# Nanobody replacements against a DUF5615 family PIN-like protein

The target was a DUF5615 family PIN-like protein from the Terrabacteria group, possibly a single domain of it. The site comprised helical surfaces and a strand near its C-terminus.

Target sequence: MLRLLSDENFNGDIVRGLFLRQPDLDLVRVQDVGLRKVDDQAILDWAANNERILLTHDRATMPDFAYERLARGEQMAGLFVVNDRMPVRQVIDELLLLIDCSEQPEWKGVVLYLPL

Starting nanobody (VHH): QVQLQESGGGLVQAGGSLRLSCAASGTIENVFLMGWYRQAPGKERELVAGISSSGRPYYADSVKGRFTISRDNAKNTVYLQMNSLKPEDTAVYYCAVRYIVRGRGSRLDPYWGQGTQVTVSS

Computed backbone of the complex, before any changes:
């Protein structure tokens, strides 16, 4: 089981669909943990400190912040960069594949792009 | 690099069973995931089931409880046991293996089999 964090702009239909398919999913949203309107680097720092893989649609800047973090020797539980033009059903299926078929430590320091 | 040999497809009546096999050879070290996809006429390819190297399975909602994925690591073979088949299961089924490609922008690149036809008549 993976421990996930979705950023503020992550598609809510994906989050709802994930919970419908897996009610026990360990996912929290940035807005639910008091991180509304917080910059990307603070979100990455919080995710690392709470050992959560970050879900984002931001392929323009979030990966660069993640790589800068890794270059400084800072920890990161993982970053899944989800193309915002993917069909929602495909995203849900691919994320559930990862949730069921991988372990949390396998993603440490990894930036993974979806679609798979 | 990797070669996938699929078998087990065919024609079956609704309610029946089939067992698909996918034998992997060639460069099979470091395979991260193996799985089955299907594509019905006029539809996009969709994920059916996956299995990790340690044997943890994933099932699409439409097949959960009816299909079982398993692997035999000694034979590098993945099986899909399909029970209680329905006409909507009719599709070409593709075996896939995925390697994690690490670096700047990690990926799980798929390698596809040639596909095997499953036809479920009512």
């Amino acid at each position: 089981m993976l421990r996930l964090l979705s950023d503020e702009n992550f598609n809510g239909d994906i989050v709802r669909g994930l919970f419908l398919r897996q009610p026990d999913l360990d996912l929290v949203r940035v807005q639910d943990v008091g991180l509304r309107k917080v910059d990307d680097q603070a979100i990455l720092d919080w995710a690392a400190n709470n050992e959560r893989i970050l879900l984002t649609h931001d392929r323009a800047t979030m990966p660069d912040f993640a790589y800068e973090r890794l270059a400084r020797g800072e920890q990161m539980a993982g970053l899944f960069v989800v193309n915002d033009r993917m069909p929602v059903r495909q995203v849900i299926d691919e994320l559930l594949l990862l949730i069921d078929c991988s372990e949390q430590p396998e993603w440490k320091g990894v930036v993974l792009y979806l679609p798979l | 690099q990797v070669q996938l040999q699929e078998s087990g497809g065919g024609l079956v009546q609704a309610g029946g069973s089939l067992r698909l096999s996918c034998a992997a050879s060639g460069t099979i070290e470091n395979v991260f995931l193996m799985g089955w996809y299907r594509q019905a006429p006029g539809k996009e390819r969709e994920l059916v089931a996956g299995i990790s190297s340690s044997g943890r399975p994933y099932y699409a909602d439409s097949v959960k409880g009816r299909f079982t994925i398993s692997r035999d690591n000694a034979k590098n073979t993945v099986y899909l046991q399909m029970n209680s088949l329905k006409p909507e299961d009719t599709a070409v089924y593709y075996c896939a293996v995925r390697y994690i490609v690490r670096g700047r922008g990690s990926r799980l690149d798929p390698y596809w089999g040639q596909g095997t036809q499953v036809t479920v008549s009512s």

Structures and outcomes were all predictions, and nothing was measured. Numbering is sequential along each chain, rather than by an antibody scheme. Replacements were always in the binder, and each mutant was built on and compared with the best design so far.

## Phe32→Tyr/Arg102→Glu

Phe32→Tyr/Arg102→Glu had a neutral predicted effect and was not kept. In CDR1, Phe32 had packed against target Ser102, Glu106 and Trp107. Tyrosine kept Trp107 and hydrogen-bonded to Glu106, but lost Ser102. In CDR3, Arg102 had only grazed the target, and glutamate made no steady contact.

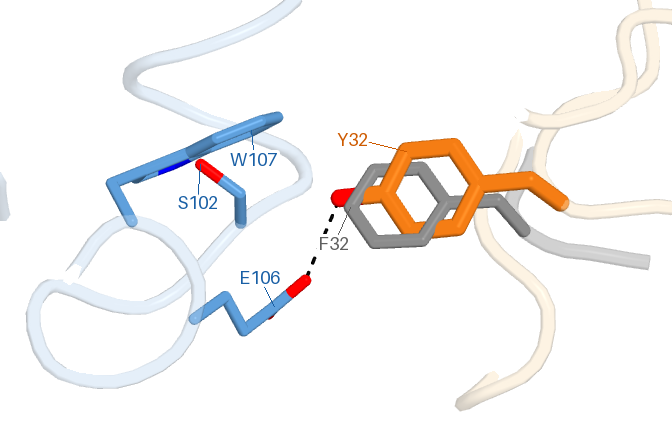
Phe32→Tyr beside Ser102, Glu106 and Trp107, with the old side chain gray, the new one orange and target residues blue. In every panel, a dashed line is a polar contact in that particular model; the description keeps to bonds found in a majority of the models.

## Gly50→Ser/Leu108→Val

Gly50→Ser/Leu108→Val was predicted to diminish binding greatly and was dropped. Serine in CDR2, like glycine, only brushed target Leu97 and Cys101. Valine in CDR3 kept leucine's contact with target Leu116 and added Leu112, while binder Phe32 lost target Glu106. These small shifts did not explain the decline.

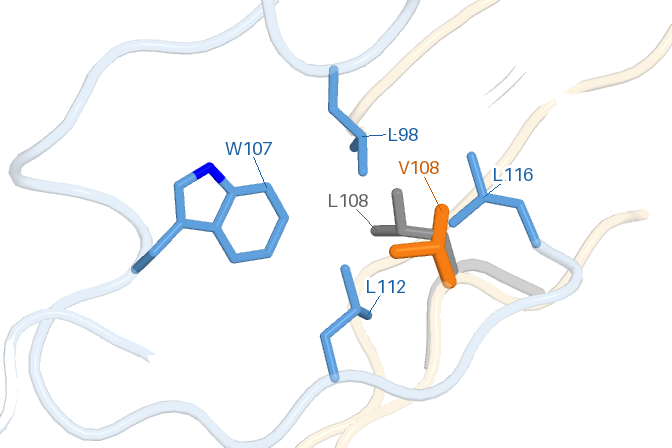
Leu108→Val with target Leu98, Trp107, Leu112 and Leu116.

## Phe32→Asn/Ile100→Val

Phe32→Asn/Ile100→Val was far inferior by the score and was discarded. Asparagine gave up the ring's packing and merely skimmed target Cys101 and Glu106. Valine in CDR3 still met target Trp107 and added Val110, so the small polar residue at 32 seemed the likelier cause.

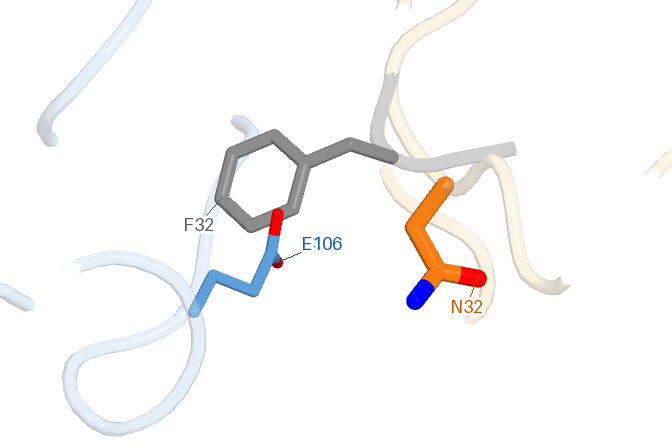
Phe32→Asn near target Glu106, with the old binder laid onto the new pose.

## Arg98→Phe/Arg104→Ile

The predicted effect of Arg98→Phe/Arg104→Ile was positive, making this the best design so far. Both replacements removed charge from CDR3. Phe98 packed on target Leu116, as arginine had, perhaps making a better nonpolar partner. Arg104 had formed a salt bridge with target Asp64 and packed on Tyr67, whereas isoleucine lightly touched Tyr67, Leu70 and Ala71. Binder Ser106 traded its backbone bond with target Tyr113 for one with Gly109, and framework Tyr37 gained a hydrogen bond to target Glu94.

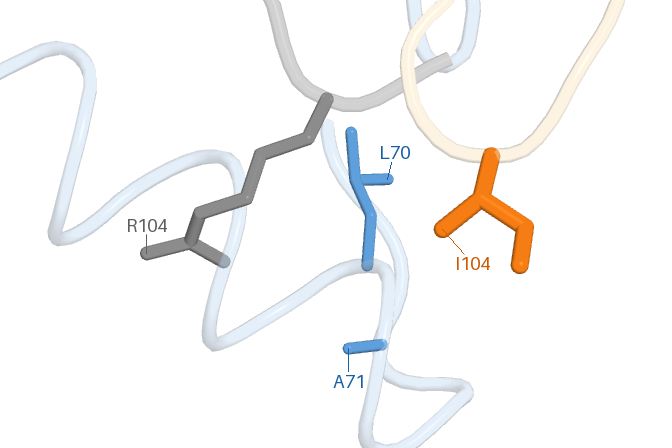
Arg104→Ile near target Leu70 and Ala71, with the old binder laid onto the new pose.

## Leu33→Trp/Arg56→Tyr

With Leu33→Trp/Arg56→Tyr, the predicted effect was strongly negative, and the mutant was set aside. No reliable pose emerged. Leu33 in CDR1 had rested on target Leu97 and Cys101, where tryptophan may have been too bulky. Arg56 in CDR2 had bonded to the target's Asp100 backbone and formed a salt bridge with Glu103, which tyrosine could not reproduce.

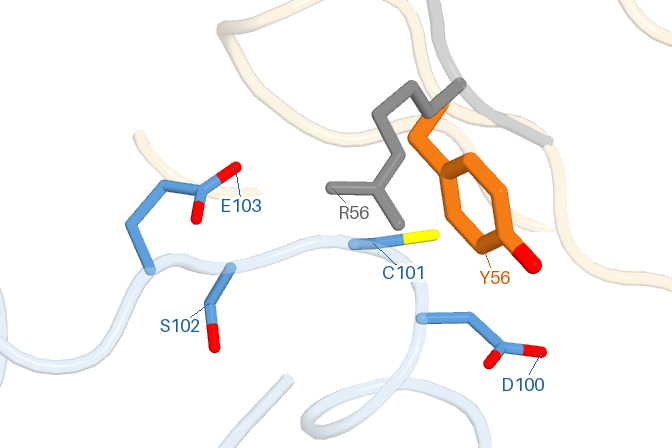
Arg56→Tyr near target Asp100, Cys101, Ser102 and Glu103, with the mutant laid onto the earlier design's pose.

## Gly50→Phe/Ser52→Trp

Gly50→Phe/Ser52→Trp was predicted to diminish binding sharply and went no further. The complex could not be modelled with confidence. Gly50 had lain near target Leu97 and Cys101, and Ser52 against Cys101, so two large rings probably crowded CDR2's approach to that helix.

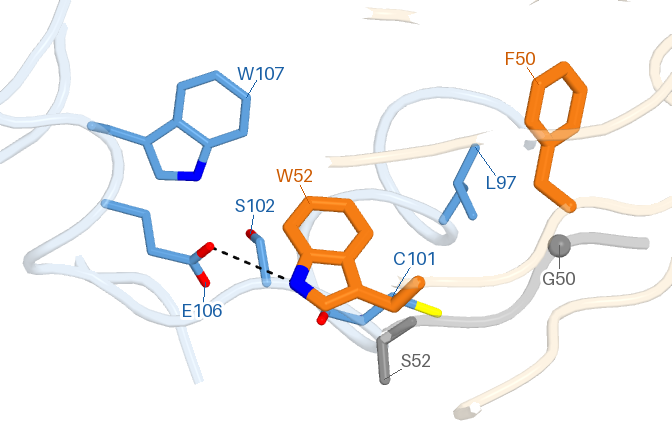
Ser52→Trp and Gly50→Phe with target Leu97, Cys101, Ser102, Glu106 and Trp107.

## Phe32→Trp/Arg56→Lys

By the score, Phe32→Trp/Arg56→Lys was inferior, so it was not adopted. Tryptophan kept target Ser102 and Trp107, reached Leu98 and hydrogen-bonded to Glu106. Lysine lost arginine's links to the target's Asp100 backbone and Glu103. Either replacement could have been responsible, but the extra contacts at 32 brought no net benefit.

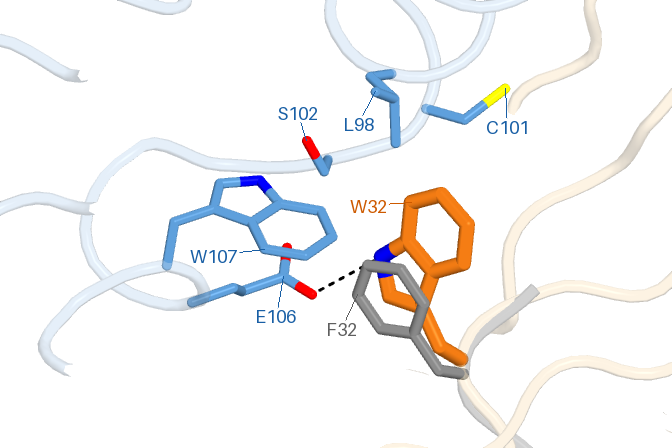
Phe32→Trp with target Leu98, Cys101, Ser102, Glu106 and Trp107.

## Gly105→Pro/Ser106→Ala

Gly105→Pro/Ser106→Ala was predicted to boost binding and became the best design so far. Proline packed on target Tyr67 and Val111, where glycine had made only glancing contacts. Alanine preserved serine's backbone bonds to target Gly109 and Val111 and its packing on Val110, so the hydroxyl appeared dispensable. Proline may also have stiffened CDR3 beside this strand. Framework Arg45 gained a bond to the target's Leu116 backbone.

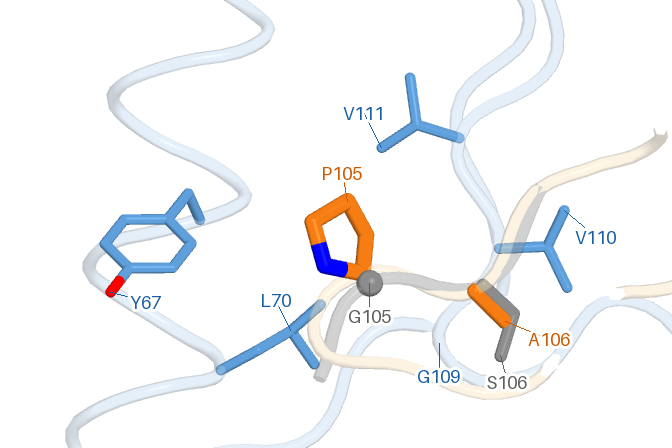
Ser106→Ala and Gly105→Pro with target Tyr67, Leu70, Gly109, Val110 and Val111.

## Arg107→Tyr/Pro110→Ser

Arg107→Tyr/Pro110→Ser left predicted binding about the same and was not retained. Tyrosine, like arginine, hardly reached target Val110 and Val111, and neither proline nor serine engaged the target steadily. Both CDR3 positions seemed peripheral.

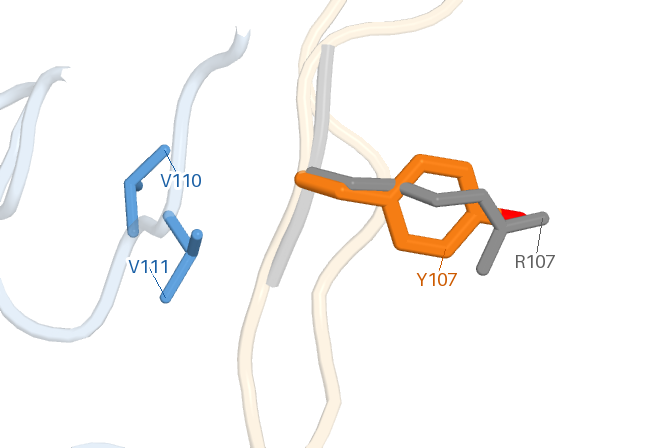
Arg107→Tyr beside target Val110 and Val111.

## Leu33→Asn/Ser52→Met

For Leu33→Asn/Ser52→Met the predicted effect was severely negative, and the pair was rejected. The binder's placement became uncertain. Asparagine put a polar amide where leucine had covered target Leu97, and methionine added length where serine had fitted against Cys101. Either could have disrupted the packing.

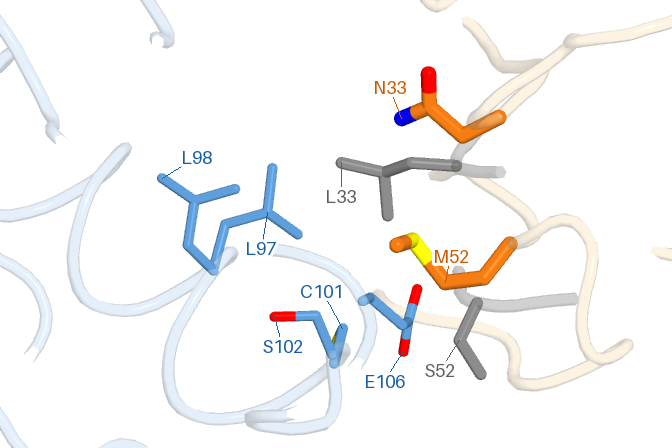
Ser52→Met and Leu33→Asn with target Leu97, Leu98, Cys101, Ser102 and Glu106.

## Arg56→His/Pro105→Gln

Arg56→His/Pro105→Gln was level by the score and was not carried forward. Histidine packed on target Asp100 but lost the backbone bond and the Glu103 salt bridge. Glutamine kept target Tyr67 and lost Val111. Binder Arg102 gained bonds to the backbone of target Glu106 and Lys108, possibly compensating. Neither Arg56 nor Pro105 appeared essential.

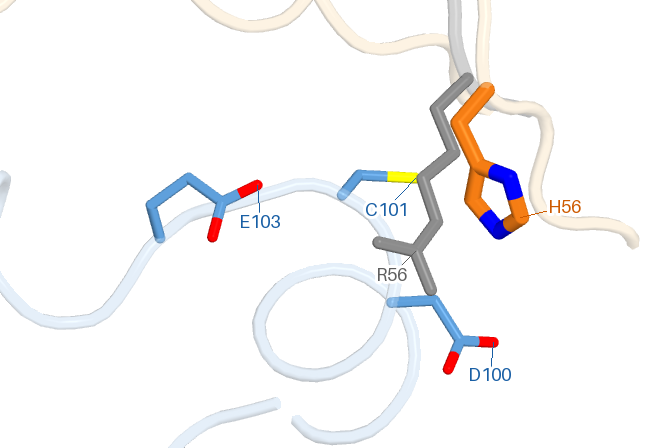
Arg56→His with target Asp100, Cys101 and Glu103.

## Phe32→Leu/Met34→Asp

Phe32→Leu/Met34→Asp proved superior by the score and took over as the best design so far. Leucine packed on the same target Ser102, Glu106 and Trp107, suggesting that an aromatic ring was unnecessary. Neither methionine nor aspartate at CDR1 position 34 made steady target contact, and binder Pro105 lost target Tyr67. The contacts did not account for the gain.

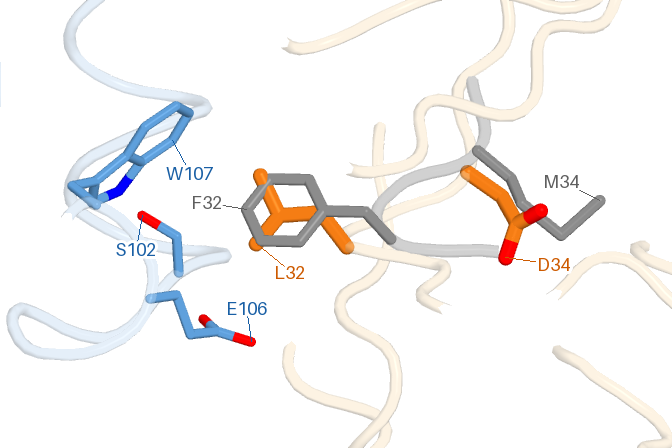
Phe32→Leu and Met34→Asp with target Ser102, Glu106 and Trp107.

## Leu32→Asn/Gly50→Val

Leu32→Asn/Gly50→Val had a strongly negative predicted effect and was abandoned. No dependable pose was found. Asparagine removed nonpolar packing against target Trp107, while valine added a branched side chain near Leu97 and Cys101. Both positions had featured in earlier large declines, so the blame could not be divided.

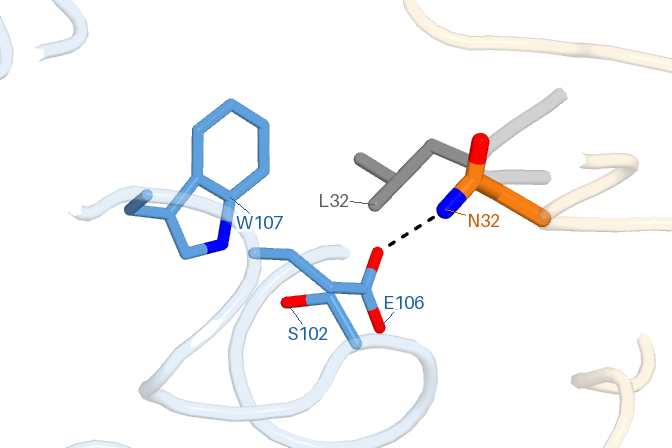
Leu32→Asn with target Ser102, Glu106 and Trp107.

## Leu32→His/Tyr58→Ile

Predicted binding was greatly diminished by Leu32→His/Tyr58→Ile, which was not kept. The modelled complex was unreliable. Tyr58 in CDR2 had hydrogen-bonded to target Arg21 and Asp93 while packing on Leu96, Leu97 and Asp100. Isoleucine lacked both its hydroxyl and its ring, and histidine brought polarity beside target Trp107, so both may have contributed.

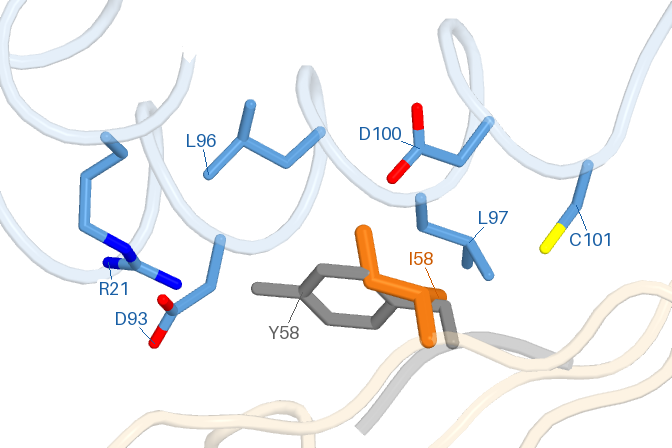
Tyr58→Ile with target Arg21, Asp93, Leu96, Leu97, Asp100 and Cys101.

## Arg56→Lys/Pro57→Met

Arg56→Lys/Pro57→Met made little predicted difference and was left out. Lysine exchanged arginine's bond to the target's Asp100 backbone for a salt bridge with Glu103, plausibly an even trade. Methionine, like the CDR2 proline before it, only skirted the target around Cys101.

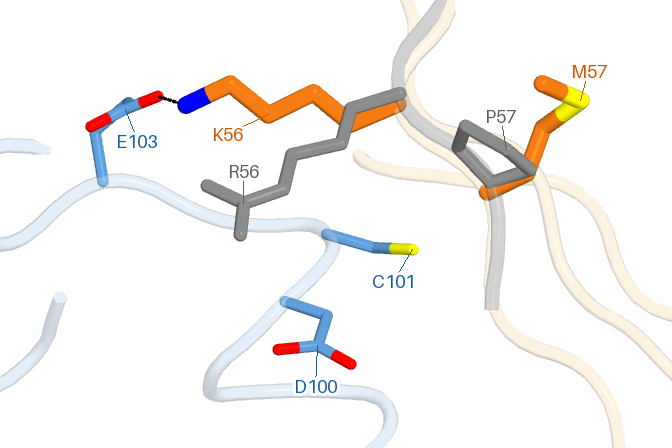
Arg56→Lys and Pro57→Met with target Asp100, Cys101 and Glu103.

## Gly50→Ser/Arg56→Phe

Gly50→Ser/Arg56→Phe came out far inferior by the score and was discarded. It yielded no trustworthy pose. Phenylalanine could not supply arginine's bond to the target's Asp100 backbone, although histidine had managed without it. Serine at 50 had now accompanied two steep declines, hinting that even a small side chain fitted poorly there.

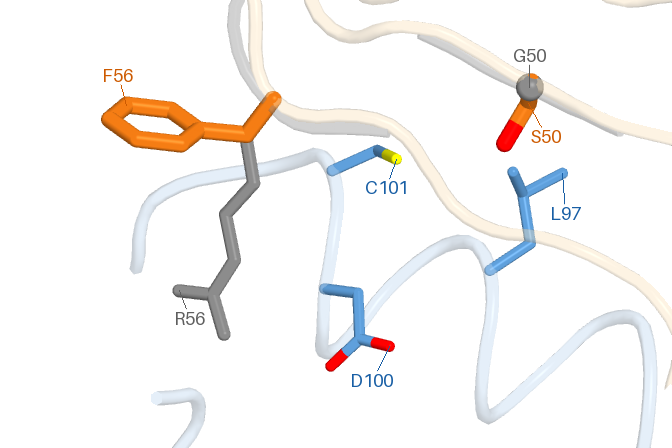
Arg56→Phe and Gly50→Ser near target Leu97, Asp100 and Cys101, with the mutant laid onto the earlier design's pose.

## Resulting design

The best design overall carried Phe32→Leu/Met34→Asp/Arg98→Phe/Arg104→Ile/Gly105→Pro/Ser106→Ala. It was far superior to the start by the score, with a confidently predicted interface.

Final sequence: QVQLQESGGGLVQAGGSLRLSCAASGTIENVLLDGWYRQAPGKERELVAGISSSGRPYYADSVKGRFTISRDNAKNTVYLQMNSLKPEDTAVYYCAVFYIVRGIPARLDPYWGQGTQVTVSS

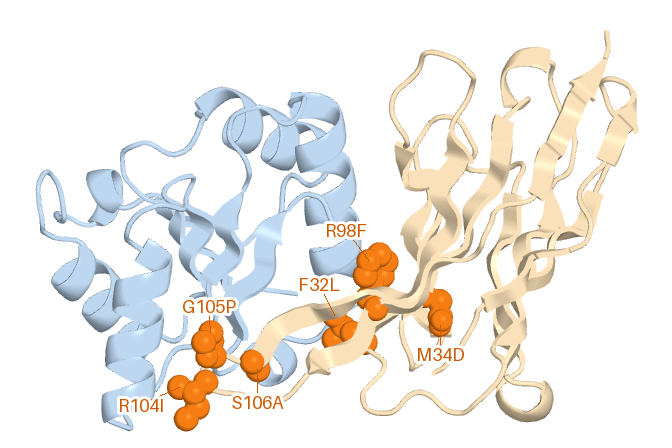
The whole final complex, with the target pale blue, the binder pale orange and side chains that differ from the start as orange spheres.

## What the predictions favored

Because replacements came in pairs, these preferences were inferences. Against the target helix bearing Leu97 and Cys101, the predictions favored binder Leu33, a small Ser52 and Gly50 with no side chain. Binder Tyr58 combined packing there with hydrogen bonds to target Arg21 and Asp93, while framework Tyr37 and Asp61 paired with target Glu94 and Arg21, respectively. Against target Trp107, binder position 32 suited a hydrophobic residue, with leucine in the best design.

In CDR3, the predictions favored nonpolar side chains: Phe98 on target Leu116, Ile104 on Tyr67 and Leu70, Pro105 on Val111, and Leu108 on Leu112. Binder Ala106 supplied backbone bonds to target Gly109 and Val111. Binder positions 57, 102, 107 and 110 appeared tolerant, and 56 could accept lysine or histidine.

The changes to avoid, all seen only in mutants with much weaker predicted binding, were any side chain at 50, bulk at 52, asparagine or histidine at 32, tyrosine or phenylalanine at 56, and replacement of Leu33 or Tyr58.